The target is a heavy-metal-associated domain-containing protein from Aquimarina, or possibly one domain of it. The site comprises a helical face, neighbouring strands and a short loop, and the binder is a nanobody (VHH). All structures and binding outcomes described here are computed rather than measured.

Target sequence: MKNVIRIIILLILFSCNHIKKEKRVLIQKKGDAVMVVNIPKAACKKCQRIIEEGLQNESGVQQSILDLHTKRLSVVYTPEETSSEILGTTIEKLAKQIPCK

Starting nanobody sequence: QLQLVETGGGLVKPGGSLRLSCVVSGFSLTDYHMAWVRQAPGKELEWVSSINADLGLMYYEDSVKGRFTISTDNAKNTLYLQMSSLKPEDTAVYYCARVEHFSYSNLELFDHWGQGTQVTVSS

The predicted pose of the binder on its target:
Amino acid sequence: MKNVIRIIILLILFSCNHIKKEKRVLIQKKGDAVMVVNIPKAACKKCQRIIEEGLQNESGVQQSILDLHTKRLSVVYTPEETSSEILGTTIEKLAKQIPCK
Amino acid sequence: QLQLVETGGGLVKPGGSLRLSCVVSGFSLTDYHMAWVRQAPGKELEWVSSINADLGLMYYEDSVKGRFTISTDNAKNTLYLQMSSLKPEDTAVYYCARVEHFSYSNLELFDHWGQGTQVTVSS
Repeated sequence: MKNVIRIIILLILFSCNHIKKEKRVLIQKKGDAVMVVNIPKAACKKCQRIIEEGLQNESGVQQSILDLHTKRLSVVYTPEETSSEILGTTIEKLAKQIPCK
Repeated sequence: QLQLVETGGGLVKPGGSLRLSCVVSGFSLTDYHMAWVRQAPGKELEWVSSINADLGLMYYEDSVKGRFTISTDNAKNTLYLQMSSLKPEDTAVYYCARVEHFSYSNLELFDHWGQGTQVTVSS
């Protein structure tokens, strides 16, 4: 009995990360580029919101998706309006704002 | 004096694993982006992966994503590339390189390079 309860508690703790699978798909139009960054500390929806909303404010960003299961950020952008260097600077500024997990 | 020294290359069979190391001296690798770049026979330089060790941000080229892992040991001032599920197409000379803080794949921004280490993936 106690061992079953401990196993259930441990499984519940592993299940505390109840983030839904990412269902949004990346849409890259002709002429756009994609930048991909792994952000291992991005473990929660607040981290997702900070990163995605901050990037959506940048000129030339068409779409940003931070997959909370893989910790992978994908950014679709228009190279005539921005660059990987500009976006990388923005991503690193936003990464300083996310809660450390 | 500023040095980047790669080690850990060698001959490995397809599906195998290999870990490359890059020992850095003359600067702290946490002050820069660090990168791995490779050159296959007869091909141009190809960016593989970059890391911002200070923020824990890791960047991967599509063909190595899921198979390669970039990391650092900041106390040893050493950069690593763990390569798994190796394919013959991964055969190349692998270079460690230093980049200013804001770039990930633009090779023009890479200002210091190591001498390279040969990785050969062959039956």

Numbering runs sequentially along each chain and follows no antibody scheme. Each candidate is made from, and compared with, the working design, which is the best so far and initially the starting nanobody.

Mutating Leu55 to Tyr in CDR2 is a predicted loss for binding. The leucine rests against target Glu92 and Lys96, whereas the tyrosine candidate has no reliable bound pose. A compact aliphatic group may suit the hydrocarbon stems of these charged residues better than a phenol ring.

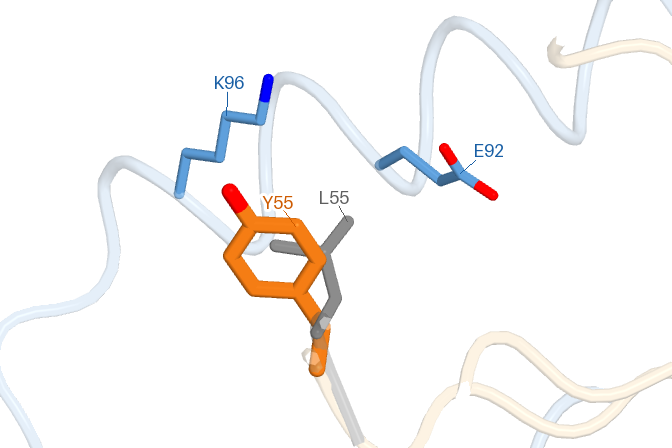
Leu55 to Tyr beside target Glu92 and Lys96, with the old side chain gray, the new one orange and target residues blue. Each close-up shows one of several predicted models, with close polar atoms joined by dashes; the text goes by what most predictions agree on, which may be fewer bonds.

The Phe102 to Leu change in CDR3 is predicted to hurt binding. Phe102 lies against target Glu85, and with leucine the complex becomes uncertain. Leucine is still hydrophobic, so the ring's broad, flat surface may be what matters.

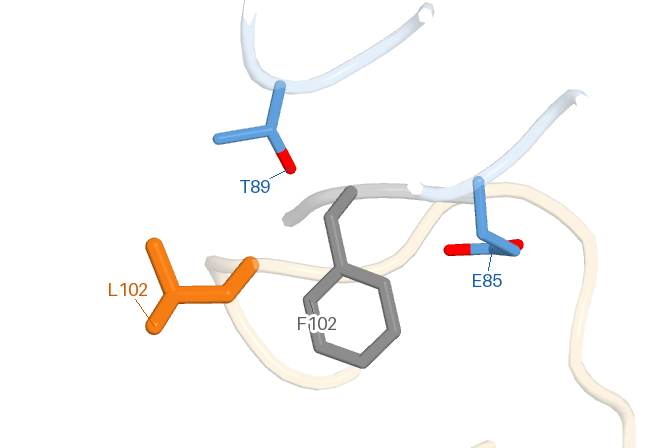
Phe102 to Leu, with target Glu85 and Thr89.

Carrying Gly56 to Trp, the binder is expected to bind less well than the working design. This CDR2 glycine only grazes target Asn38 and Pro40, and the candidate cannot be placed with confidence. The loop may lack room for an indole or need glycine's backbone freedom.

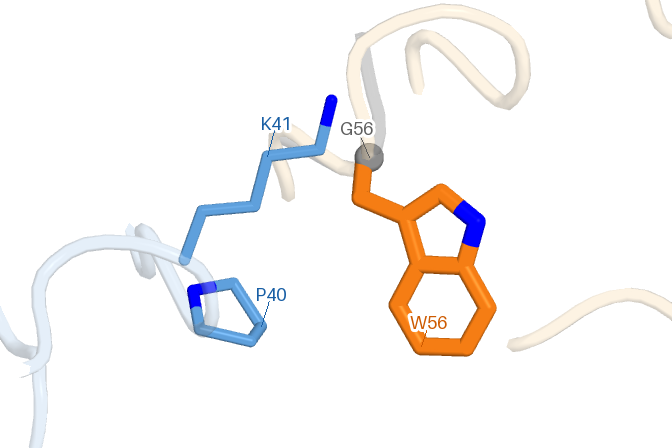
Gly56 to Trp, with target Pro40 and Lys41.

Asn52 to Gln in CDR2 is modelled as a loss for binding. Asn52 touches and hydrogen-bonds to target Glu92. Glutamine keeps the amide but yields no dependable pose, perhaps because its extra methylene displaces the donor group.

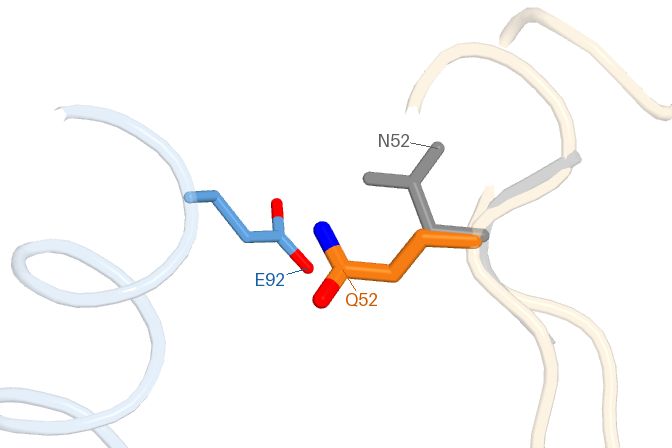
Asn52 to Gln, overlaid on the working design's pose, with target Glu92.

Changing Leu57 to Tyr weakens predicted binding. This CDR2 leucine sits among target Ile39, Glu92 and Ala95, between loop and helix. The tyrosine's contacts are unresolved, but its long, polar-tipped ring plausibly fits this largely nonpolar patch poorly.

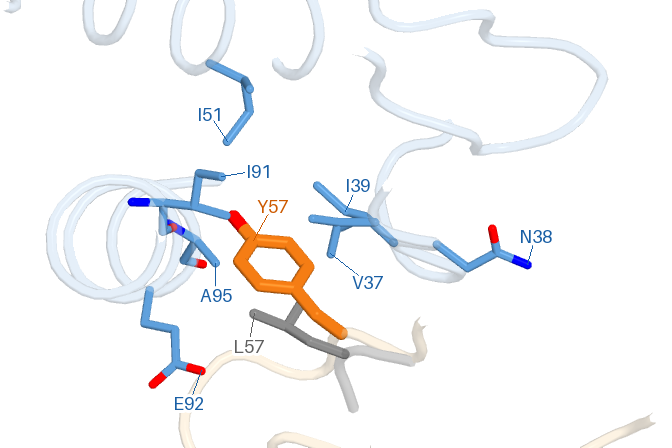
Leu57 to Tyr, overlaid on the working design's pose, with target residues including Ile39, Glu92 and Ala95.

With Phe102 to Ile, the binder is impaired in computed binding. The ring's contact with target Glu85 gives way to an uncertain arrangement. As with leucine, a branched aliphatic side chain seems a poor substitute for an aromatic face.

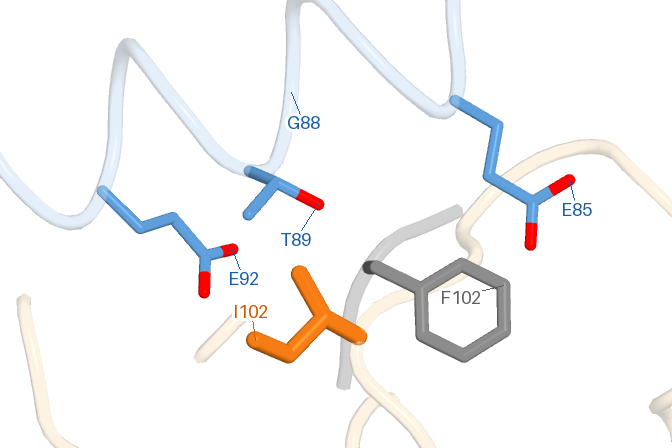
Phe102 to Ile, with target Glu85, Gly88, Thr89 and Glu92.

Together, Gly56 to Asn and Phe102 to Asn are a predicted loss. The glycine skims target Asn38 and Pro40 and the phenylalanine meets Glu85, but neither asparagine can be located reliably. Reduced loop flexibility, the missing ring or both could be responsible.

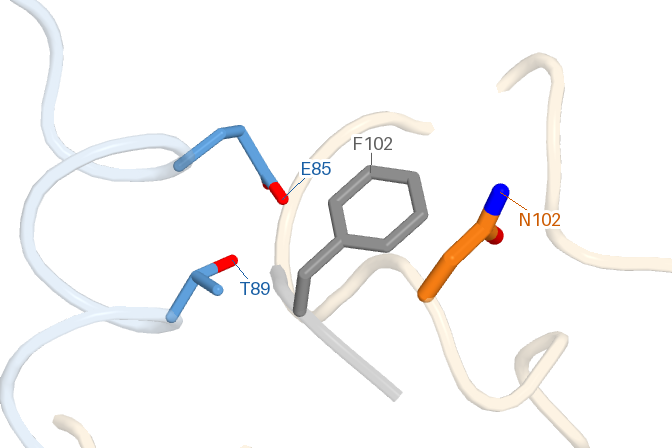
Phe102 to Asn, with target Glu85 and Thr89.

The Phe102 to Met change is expected to hurt binding. No well-defined interface replaces the one in which the ring meets target Glu85. That even a flexible hydrophobic residue falls short strengthens the inference that ring shape matters.

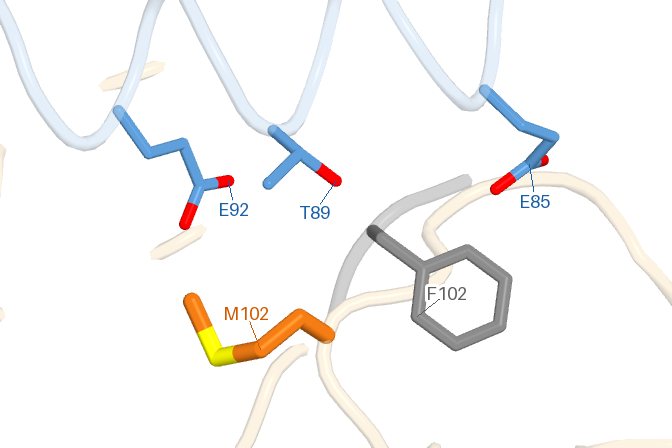
Phe102 to Met, with target Glu85, Thr89 and Glu92.

Bearing Leu57 to Lys, the binder falls below the working design in predicted binding. Leucine nestles against target Ile39, Glu92 and Ala95, while the lysine candidate has no settled pose. Partly burying a charge may cost more than any attraction to Glu92 repays.

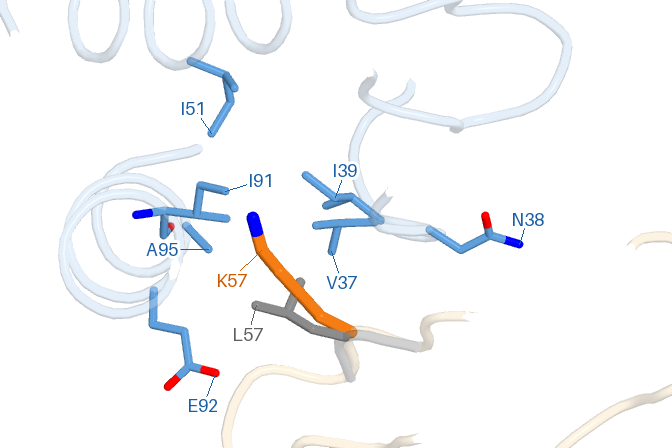
Leu57 to Lys, overlaid on the working design's pose, with target residues including Ile39, Glu92 and Ala95.

Asn52 to Ser combined with Ser103 to Gly is a computed loss for binding. Asn52 hydrogen-bonds to target Glu92 and Ser103 in CDR3 brushes target Glu85, but the candidate's contacts are uncertain. Serine may be too short, or glycine may loosen CDR3; the effects cannot be separated.

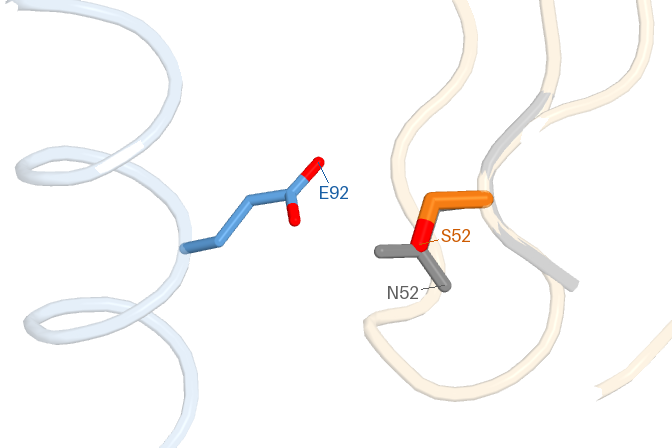
Asn52 to Ser, overlaid on the working design's pose, with target Glu92.

Changing Leu55 to Tyr and Asn106 to Tyr hurts modelled binding. Leu55 leans on target Glu92 and Lys96, whereas Asn106 in CDR3 scarcely reaches target Glu85. As with Tyr55 alone, no trustworthy pose emerges, so the second tyrosine provides no evident rescue.

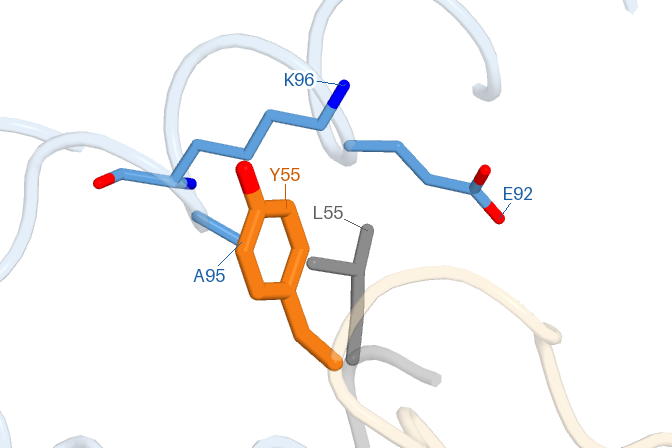
Leu55 to Tyr, overlaid on the working design's pose, with target Glu92, Ala95 and Lys96.

Carrying Tyr59 to Lys, the binder is predicted to bind more weakly. This CDR2 tyrosine both lies against target Val37 and hydrogen-bonds to Glu92. Lysine leaves the binding mode undetermined; it could in principle pair with the carboxylate, but probably covers valine less well.

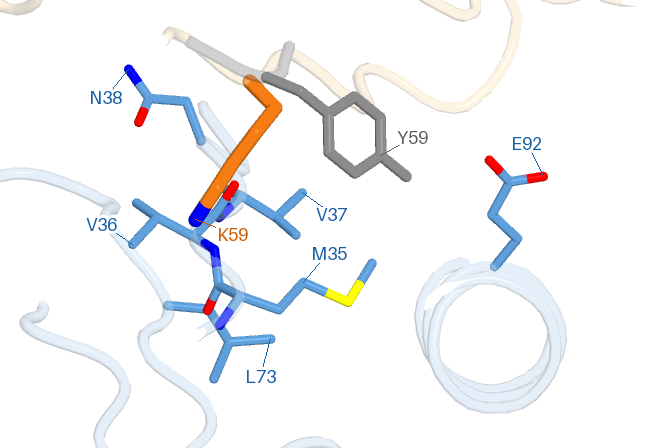
Tyr59 to Lys, overlaid on the working design's pose, with target residues including Met35, Val37 and Glu92.

His33 to Lys in CDR1 is an expected loss for binding. Histidine hydrogen-bonds to target Glu92, and the lysine candidate cannot be positioned reliably. Positive charge alone seems insufficient, and a donor held on a rigid ring may serve better.

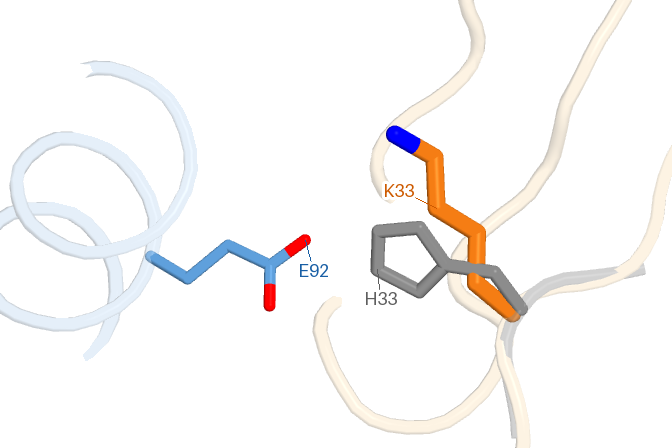
His33 to Lys, overlaid on the working design's pose, with target Glu92.

The Met58 to Leu change in CDR2 lowers predicted binding. Met58 forms a backbone-to-backbone hydrogen bond with target Asn38 and rests on Pro40. With leucine the pose is doubtful, which these contacts do not readily explain, since leucine could make both.

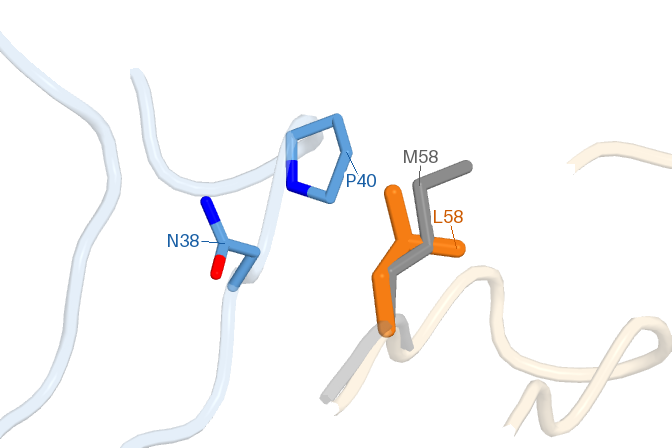
Met58 to Leu, with target Asn38 and Pro40.

Carrying His33 to Tyr and Met58 to Leu, the binder is improved in predicted binding, and both mutations enter the working design. Tyr33 keeps the hydrogen bond to target Glu92 and adds packing against it, while Leu58 preserves the contacts with target Asn38 and Pro40. Elsewhere in the binder, Leu57 gains contact with target Ile91, Asn52 loses its hydrogen bond and packing with Glu92, and Tyr59 loses its bond to the same residue. Because Leu58 alone is unfavorable, the gain points to Tyr33, whose larger ring may engage Glu92 more fully. Whether Leu58 helps alongside it is untested.

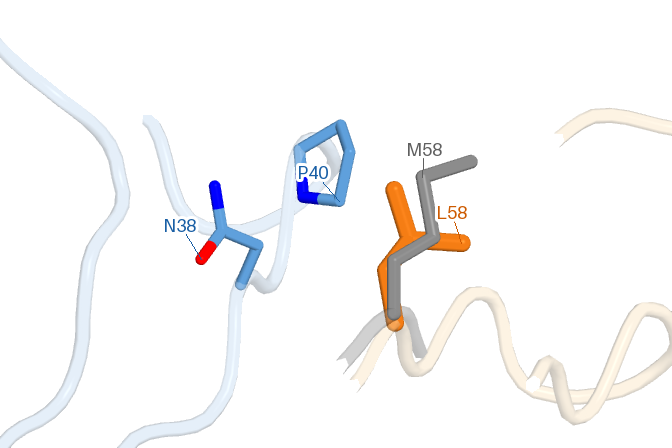
Met58 to Leu in the double mutant, with target Asn38 and Pro40.

Tyr104 to Asn in CDR3 is a large predicted gain for binding and is carried forward. Tyrosine lies against target Met35, whereas asparagine hydrogen-bonds to target Ser84, and the binder's Ser105 gains a hydrogen bond to target Glu85. The smaller residue probably lets CDR3 settle against this polar end of the helix.

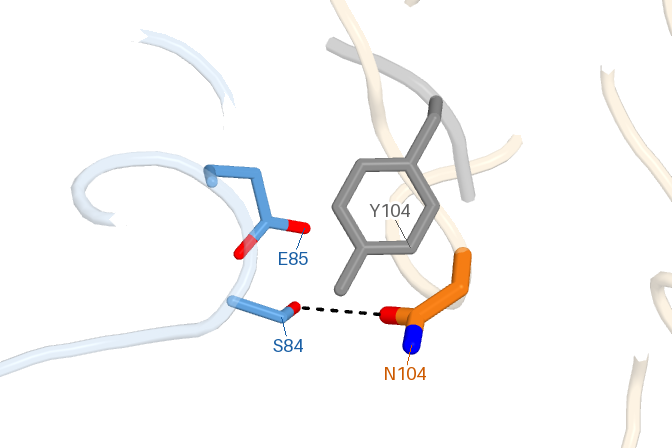
Tyr104 to Asn, with the previous binder overlaid on the new pose, beside target Ser84 and Glu85.

The Val99 to Ser change in CDR3 is predicted to help binding and is retained. Neither residue makes a steady contact with the target, so contacts do not explain the gain. An indirect effect on loop shape is possible.

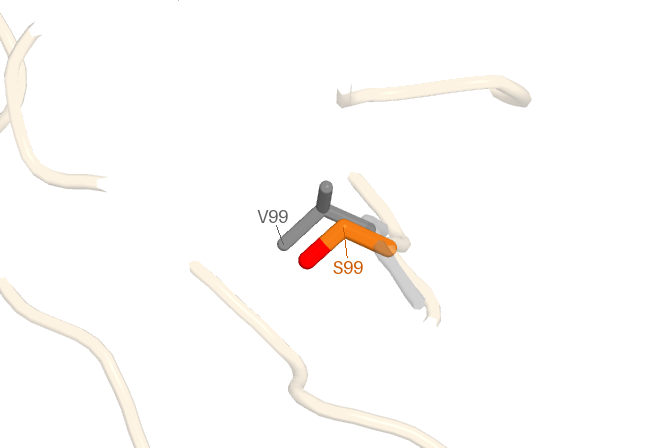
Val99 to Ser, with no target residue close enough to be drawn.

The best design overall combines His33 to Tyr, Met58 to Leu, Val99 to Ser and Tyr104 to Asn. Its interface is modelled with confidence, and its predicted binding is far better than that of the starting nanobody.

Final nanobody sequence: QLQLVETGGGLVKPGGSLRLSCVVSGFSLTDYYMAWVRQAPGKELEWVSSINADLGLLYYEDSVKGRFTISTDNAKNTLYLQMSSLKPEDTAVYYCARSEHFSNSNLELFDHWGQGTQVTVSS

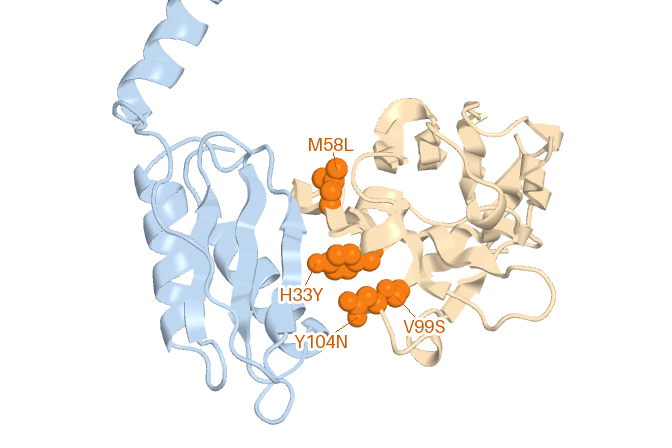
The final complex, with the target pale blue, the binder pale orange and side chains that differ from the start as orange spheres.

The predictions favor a binder that meets target Glu92 with an aromatic hydrogen-bond donor, Tyr33, and surrounds it with aliphatic CDR2 residues. Leu55 covers target Glu92 and Lys96, and Leu57 reaches target Val37, Ile39, Ile91 and Glu92. Along the target's strand and loop, the backbones of binder Leu58 and Asp54 bond to Asn38 and Lys41 respectively, while binder Tyr59 lies on Met35 and Val37.

In CDR3, they favor phenylalanine at position 102, which ends up against target Met35 and Ser84, followed by small polar residues: Asn104 bonds to target Ser84, and Ser103 and Ser105 to target Glu85. Serine is also preferred to valine at binder position 99.

As tested in the starting nanobody, the predictions disfavor lysine at positions 33, 57 and 59 despite the nearby glutamate, tyrosine at 55 or 57, tryptophan at 56, glutamine at 52 and nonaromatic residues at 102. Framework Lys65 remains near target Arg72, a possible repulsion that no candidate tests. Overall, they favor close-fitting nonpolar side chains and well-placed neutral hydrogen-bond donors over added positive charge.